# A helical minibinder against a START-like domain

A tryptophan on a strand of the target, a START-like domain-containing protein from Bacteroidales, lent its broad aromatic ring to the site considered here. The site also took in neighbouring strand residues, an acidic loop, and a helix bearing leucine, tyrosine and carboxylate side chains.

Target sequence: MTKEKFHIEYDMRNTPVAMLWSYISTAYGLKEWFADNARQTGKEVVLDWNGVEQTVQIVAIRTDKFVRYHWAEENDKSYFELRISQSELTDGTMLTVTDFAEPDDVEEAKDLWNYQIETLQRILGCV

Starting minibinder, 64 residues: LLEEIKRAVETRERIIAELEEEVARTGSQEVYDQLMMAKGILRPLKRLRRAAEQEEAAEAEASQ

Folding the sequences together gives this model.
Amino acid sequence: MTKEKFHIEYDMRNTPVAMLWSYISTAYGLKEWFADNARQTGKEVVLDWNGVEQTVQIVAIRTDKFVRYHWAEENDKSYFELRISQSELTDGTMLTVTDFAEPDDVEEAKDLWNYQIETLQRILGCV
Amino acid sequence: LLEEIKRAVETRERIIAELEEEVARTGSQEVYDQLMMAKGILRPLKRLRRAAEQEEAAEAEASQ
Repeated sequence: MTKEKFHIEYDMRNTPVAMLWSYISTAYGLKEWFADNARQTGKEVVLDWNGVEQTVQIVAIRTDKFVRYHWAEENDKSYFELRISQSELTDGTMLTVTDFAEPDDVEEAKDLWNYQIETLQRILGCV
Repeated sequence: LLEEIKRAVETRERIIAELEEEVARTGSQEVYDQLMMAKGILRPLKRLRRAAEQEEAAEAEASQ
């Protein structure tokens, strides 16, 4: 079954871009909200969820703009991407998540992103 | 190793179903947090299952 691409936008309020960038582009940042633990070697980040390890590779990156991670275990081209931009309406900082999931899993994946991003928002003080 | 991953997926799916019922019944934040933790583990387990299934299929093909 073909995976479905989806986007979710989050309002990060007046979070400084550099601060948000450090949390989405580094293992030190990712382990605070995205995974239980993370370690990085070069362009590879090993993520851990309760003993289940997964490797992602940074396949595209532009400082303070976006980072794209490919799941090393997947044979397809699926990825997730974390992109920083400015809100048209508020001039505040926005974070856009791009992800892929099988159609039956998309809503659950969105619920997970909402939960994880809420943790990030609490850390950054924007909730 | 594939069978261990399959069992882990099935266990998490069962736990999730039970936790969803409990959240619906109680509205408990603690149960909701447990539900989301279980869902967070299920996604990577499914990726591992997919990878292990691909490995097994490749080995079977190579042995023909």

All structures and binding changes came from computational prediction, not from laboratory measurement.

The binder presented its second helix to the site. Its Tyr32, Asp33, Met36, Lys39 and Arg43 faced the target helix, while its residues from Pro44 onward mostly met the strands and loops. Each candidate was made from the parent, the best design up to that point, and its mutations were carried forward only if predicted binding improved.

## The polar contacts and their neighbours

Introduced into the starting design, Arg12 to Asp produced no net change in predicted binding. Arg12, on the binder's first helix, had only grazed target Asn50, and the aspartate found no lasting partner. A distant hydrogen bond from binder Gln54 to target Asn75 disappeared without evident cost.

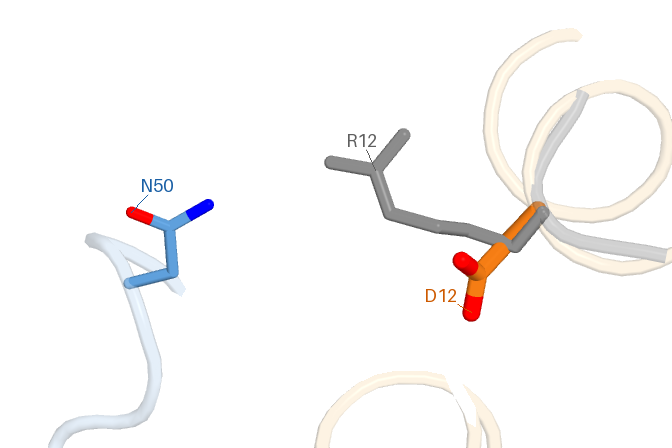
Binder Arg12 to Asp is shown with target Asn50, with the old side chain in gray, the new one in orange and the target in blue. In every panel, a dashed line is a polar contact in that particular model; the discussion ignores those that don't recur across predictions.

For Asp33 to Met with Arg50 to Met, the computed outcome was negative for binding. Asp33 had hydrogen-bonded to target Tyr115, and Arg50 had formed salt bridges with target Glu74 and Glu102. Methionine could replace neither kind of interaction, a plausible cause, although the candidate could not be placed reliably on the target.

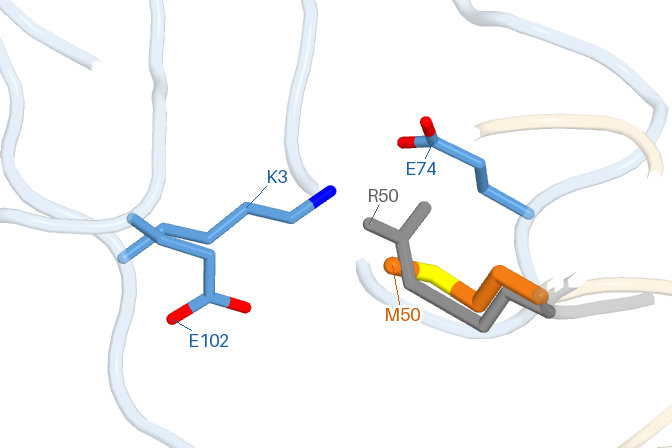
Binder Arg50 to Met is shown with target Lys3, Glu74 and Glu102.

Under Arg43 to Met and Arg47 to Gln, predicted affinity moved sharply downward. Arg43 had paired with target Asp99, hydrogen-bonded to the Phe100 backbone and leaned on Leu112. Arg47 had hydrogen-bonded to target Gln54 and lain against Trp71 and Glu74. No dependable pose emerged, perhaps because two positive charges had been withdrawn from an acidic surface.

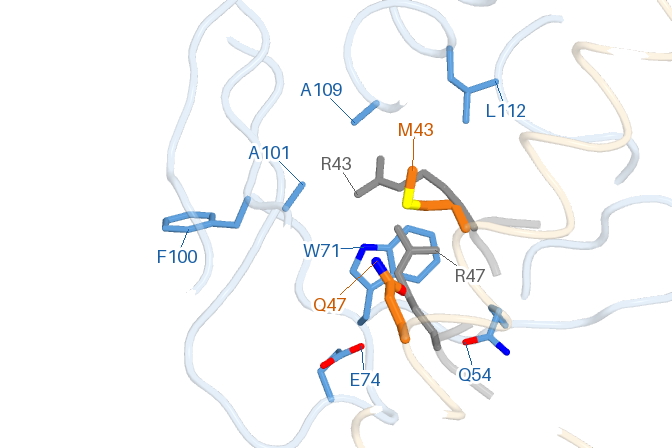
Binder Arg47 to Gln and Arg43 to Met appear among target residues including Gln54, Trp71, Glu74, Phe100 and Leu112.

Tyr32 to Phe with Ile41 to Ala produced a loss in predicted binding. Phenylalanine kept the contact with target Tyr115, while position 41 exchanged target Asn50 for Trp49. Both side chains still touched the target, and the cost of the missing hydroxyl could not be separated from that of the smaller aliphatic group.

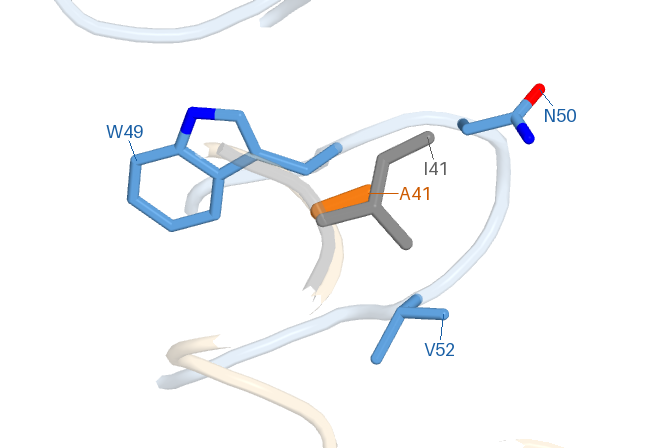
Binder Ile41 to Ala is shown with target Trp49, Asn50 and Val52.

## The strands and the adjoining loop

Compared with the parent, Leu48 to His was computed to be positive for binding. Leucine had merely brushed target Val52 and Gln54. Histidine hydrogen-bonded to the backbone of target Glu53 and to Glu73, against which it also packed, and binder Ile41 gained contact with target Trp49. A ring able to donate and accept hydrogen bonds apparently suited this polar edge better than a hydrocarbon. This candidate became the parent.

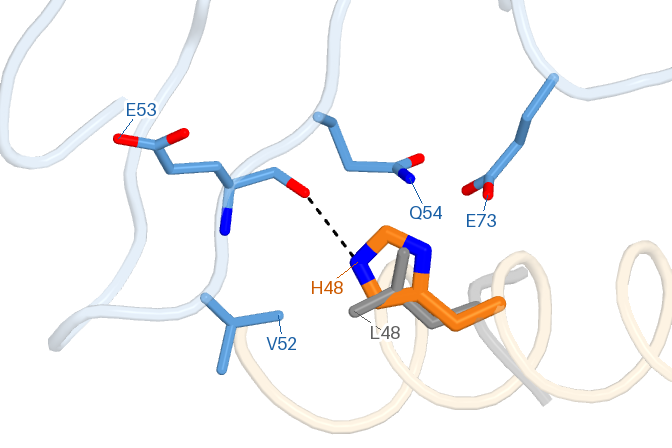
Binder Leu48 to His is shown with target Val52, Glu53, Gln54 and Glu73.

With Pro44 to Leu and Arg47 to Trp, expected affinity fell steeply. The compact proline had rested on target Val52 and Gln54, next to the arginine's contacts with Gln54, Trp71 and Glu74. Bulkier replacements may have crowded the strands, but there was no trustworthy pose in which to check.

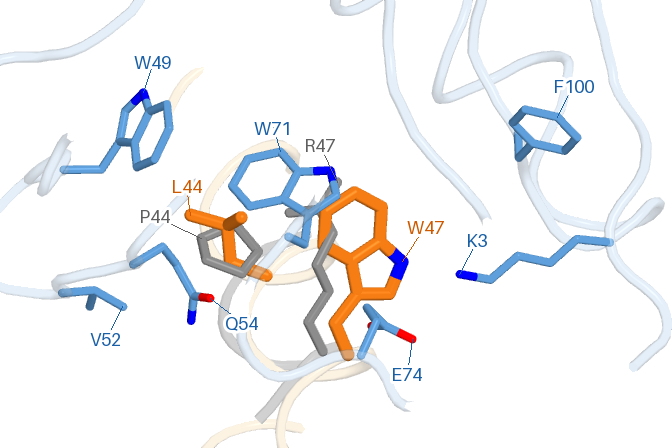
Binder Arg47 to Trp and Pro44 to Leu appear with target residues including Trp49, Val52, Gln54, Trp71 and Glu74.

Together, Glu20 to Met, Leu45 to Gly and Arg47 to Ala produced a large loss in modelled binding. Glu20, on the first helix, had lain near the like charge of target Glu108. Any relief of that repulsion was presumably outweighed by removing Leu45 from target Val52 and truncating Arg47. The binder's placement became uncertain.

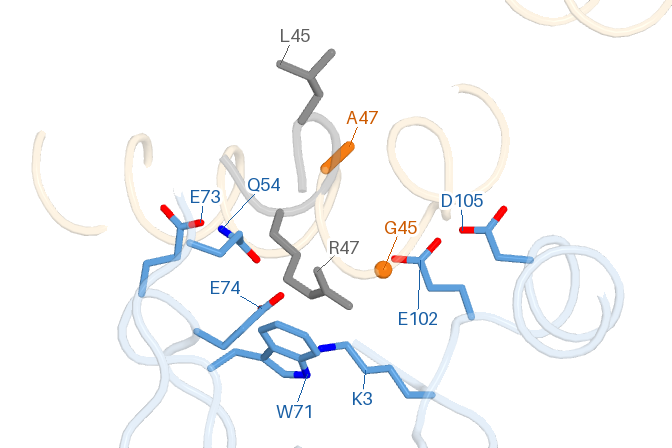
Binder Arg47 to Ala and Leu45 to Gly are laid onto the parent's pose, with target residues including Gln54, Trp71, Glu73 and Glu74.

The computed outcome of Arg43 to Tyr, Pro44 to Asn and Arg47 to Leu was strongly negative. The original side chains had supplied the salt bridge to target Asp99, packing against Val52 and a hydrogen bond to Gln54. As before, a candidate lacking both arginines had no convincing pose, though the proline mutation may have contributed.

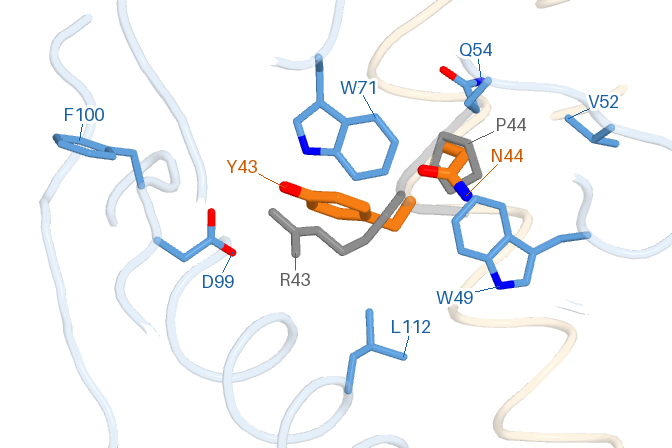
Binder Arg43 to Tyr and Pro44 to Asn appear with target residues including Val52, Gln54, Asp99, Phe100 and Leu112.

Under Pro44 to Ala alone, predicted affinity moved downward. Alanine still touched target Gln54 but did not reach Trp49 or Val52. Binder Lys39, Ile41 and Arg43 also lost their packing against target Glu108, Asn50 and Leu112, respectively, suggesting that proline helped seat the helix in this parent.

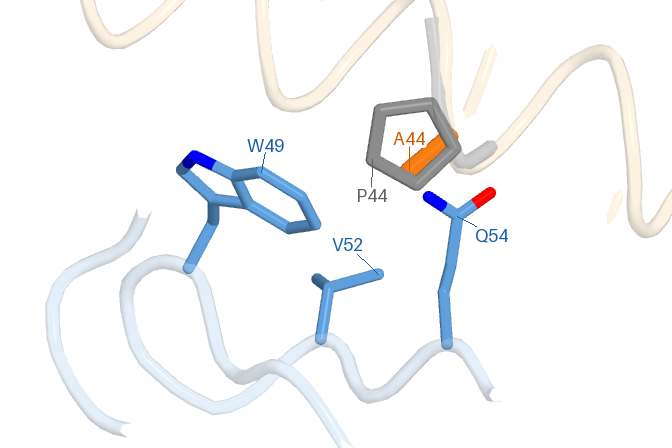
Binder Pro44 to Ala is shown with target Trp49, Val52 and Gln54.

## The target helix and the middle of the interface

Placed in the parent, Gly40 to Leu left predicted binding essentially unchanged. Glycine had scarcely reached target Trp49 and Leu112, whereas leucine packed against Leu112 and Gln116, and binder Lys39 now met Leu112 too. However, binder Met36, Arg43 and Lys46 parted from target Asp111, Phe100 and Asp105, respectively. The gains and losses seemed to cancel, and the parent was retained.

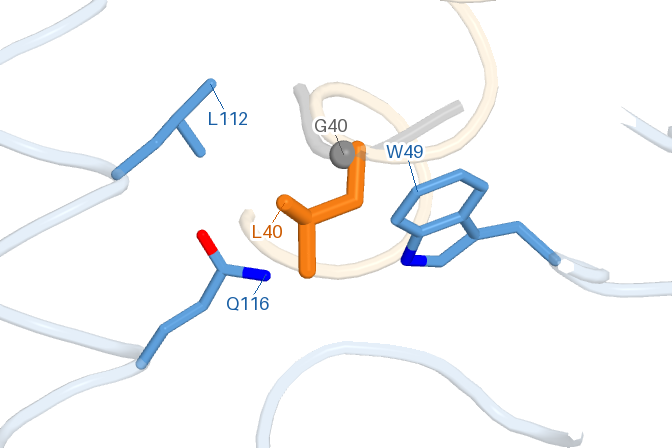
Binder Gly40 to Leu is shown with target Trp49, Leu112 and Gln116.

Met36 to Tyr, Lys39 to Asp and Arg47 to Tyr were jointly computed to be very unfavorable for binding. Met36 had lain across target Asp111, Leu112 and Tyr115, and Lys39 against Glu108. No reliable pose was found. Aspartate may have repelled Glu108, and the rigid tyrosines may have fitted poorly where flexible chains had been.

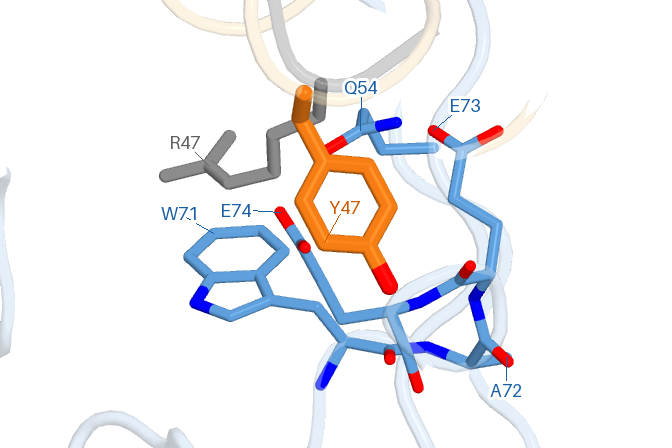
Binder Arg47 to Tyr is laid onto the parent's pose, with target Gln54, Trp71, Ala72, Glu73 and Glu74.

Under Leu1 to Gly, Gly40 to Leu and Arg50 to Lys, predicted affinity moved upward. Position 1 had no stable target contact before or after, and Leu40 again met target Leu112 and Gln116. Lys50 kept the salt bridge to target Glu74 and lost that to Glu102, but in this model avoided the like charge of target Lys3. Binder His48 gained a hydrogen bond to target Gln54, while Arg43 lost its links to target Asp99 and Phe100. Since Leu40 alone had been neutral, the gain appeared to need at least one of its companions. All three mutations were carried forward.

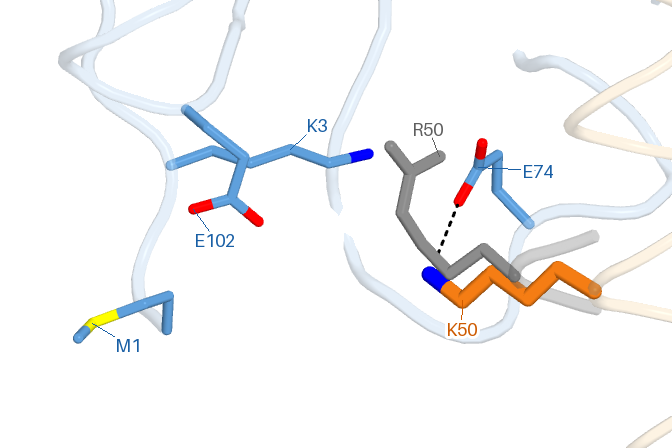
Binder Arg50 to Lys is shown with target Met1, Lys3, Glu74 and Glu102.

Introduced into this new parent, Glu10 to Ala with Pro44 to Ala produced a gain in predicted binding. Neither residue at position 10 engaged the target. Ala44 gave up target Val52 but packed against Gln54 and formed a backbone hydrogen bond with it. Binder Met36 gained contact with target Asp111 and Leu112, and binder Met37 with target Trp49. Ala44 had been unfavorable earlier, so either its changed surroundings or the accompanying Ala10 may have made the difference. Both mutations were kept.

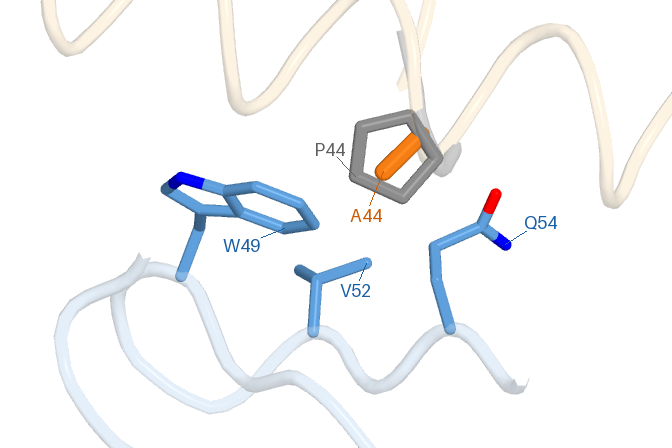
Binder Pro44 to Ala appears beside target Trp49, Val52 and Gln54.

## From the acidic loop back to the target helix

For Ala51 to Asn, the computed outcome was flat. Alanine already touched target Glu73, and asparagine added a hydrogen bond to it. Such a bond may only repay the cost of stripping water from its partners. The parent kept Ala51.

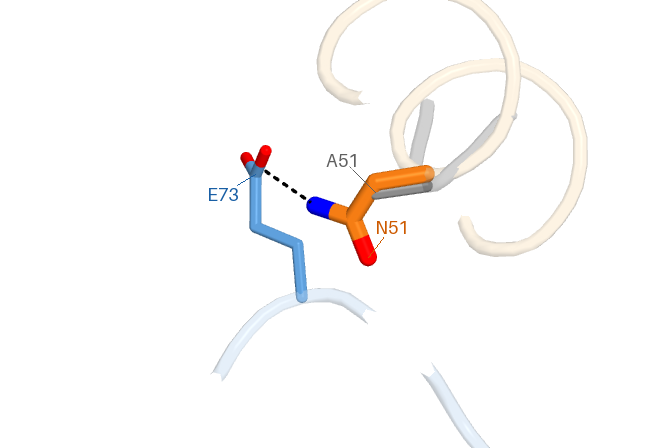
Binder Ala51 to Asn is shown with target Glu73.

With Met36 to Leu and Arg47 to Lys, modelled affinity declined. Leucine retained target Leu112 and Tyr115 but lost Asp111. Lysine preserved the packing and the salt bridge to target Glu74, but not the hydrogen bond to Gln54. Binder Tyr32 also lost its packing, and Asp33 its hydrogen bond, with target Tyr115. Conserving hydrophobicity and charge was apparently not enough.

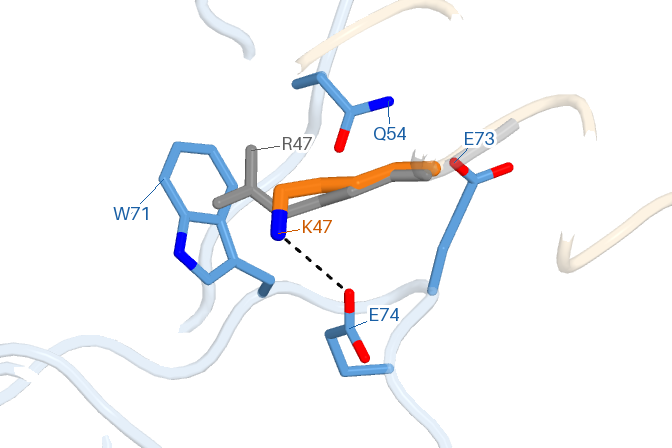
Binder Arg47 to Lys is shown with target Gln54, Trp71, Glu73 and Glu74.

Leu45 to Gly with Ala51 to Val produced a large loss in predicted binding. Valine still met target Glu73, but glycine abandoned Val52, and binder Met36 slipped from target Asp111 and Leu112. Besides the lost packing, both replacements favor helices less than the original residues and may have loosened the binding helix.

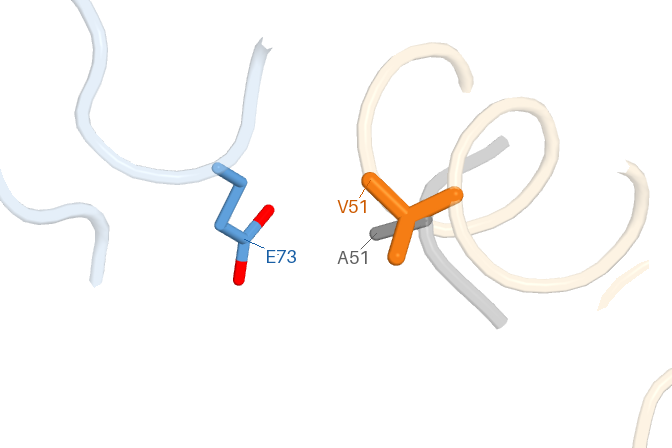
Binder Ala51 to Val is shown with target Glu73.

Against the parent, Ala44 to Phe with Ala51 to Gly was computed to be strongly negative for binding. Phenylalanine reached target Trp49, Gln54 and Trp71 but lost the backbone hydrogen bond, and glycine lost target Glu73. Binder Leu40 and Ile41 both left target Trp49, suggesting that the large ring made its contacts at its neighbours' expense.

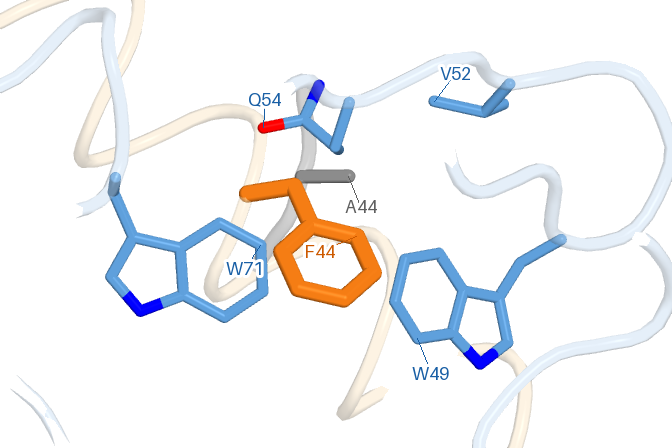
Binder Ala44 to Phe is shown with target Trp49, Val52, Gln54 and Trp71.

Under Lys39 to Leu and Leu40 to Glu, expected affinity dropped sharply. Leu39 packed against target Glu108 and Leu112 but could not keep the salt bridge to Glu108. Glu40 hydrogen-bonded to target Gln116, yet set a carboxylate against Trp49 and Leu112. Both the lost ion pair and the charge in nonpolar surroundings were plausible costs.

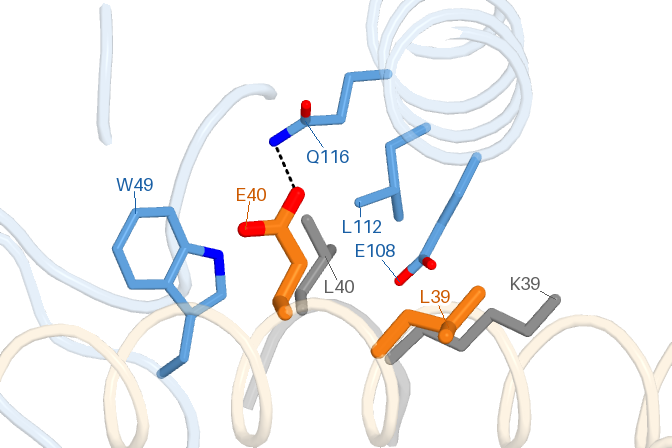
Binder Leu40 to Glu and Lys39 to Leu are shown with target Trp49, Glu108, Leu112 and Gln116.

## The whole interface

The best design was the candidate that added Glu10 to Ala and Pro44 to Ala to the inherited Leu1 to Gly, Gly40 to Leu, Leu48 to His and Arg50 to Lys. Its predicted binding was far better than that of the starting design, and its interface was modelled with confidence.

Final sequence: GLEEIKRAVATRERIIAELEEEVARTGSQEVYDQLMMAKLILRALKRHRKAAEQEEAAEAEASQ

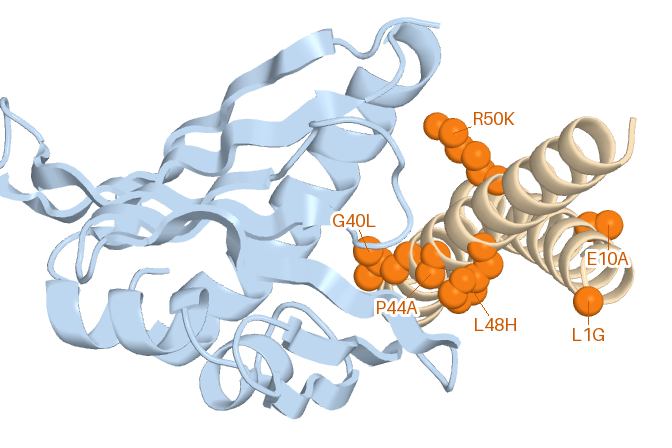
The final complex is shown with the target in pale blue, the binder in pale orange and the side chains that differ from the start as orange spheres.

The predictions favored a helix with a nonpolar middle. Binder Met36 and Leu40 covered target Leu112, binder Met37, Leu40 and Ile41 gathered around target Trp49, and binder Leu45 rested on target Val52. Position 44 appeared to need a compact residue against target Gln54, with proline or alanine preferred according to the rest of the sequence.

Around this middle, the predictions favored complementary polar groups. Binder Tyr32 and Asp33 met target Tyr115, while binder Lys39 and Lys50 paired with target Glu108 and Glu74, although Lys50 again lay near target Lys3 in the final model. Binder His48, hydrogen-bonded to the target's Glu53 backbone and Glu73, was the only mutation that improved predicted binding on its own. Binder Arg47 combined charge, packing and hydrogen bonding, and every candidate that replaced it fared worse, though it was never mutated alone.

The features to avoid, all inferred from combined mutations, were bulk at binder position 44, glycine at 45 or 51, acidic residues at 39 or 40, and the loss of Arg47. The predictions favored new contacts only in some settings, and a larger side chain or an added hydrogen bond had to be weighed against what its neighbours gave up.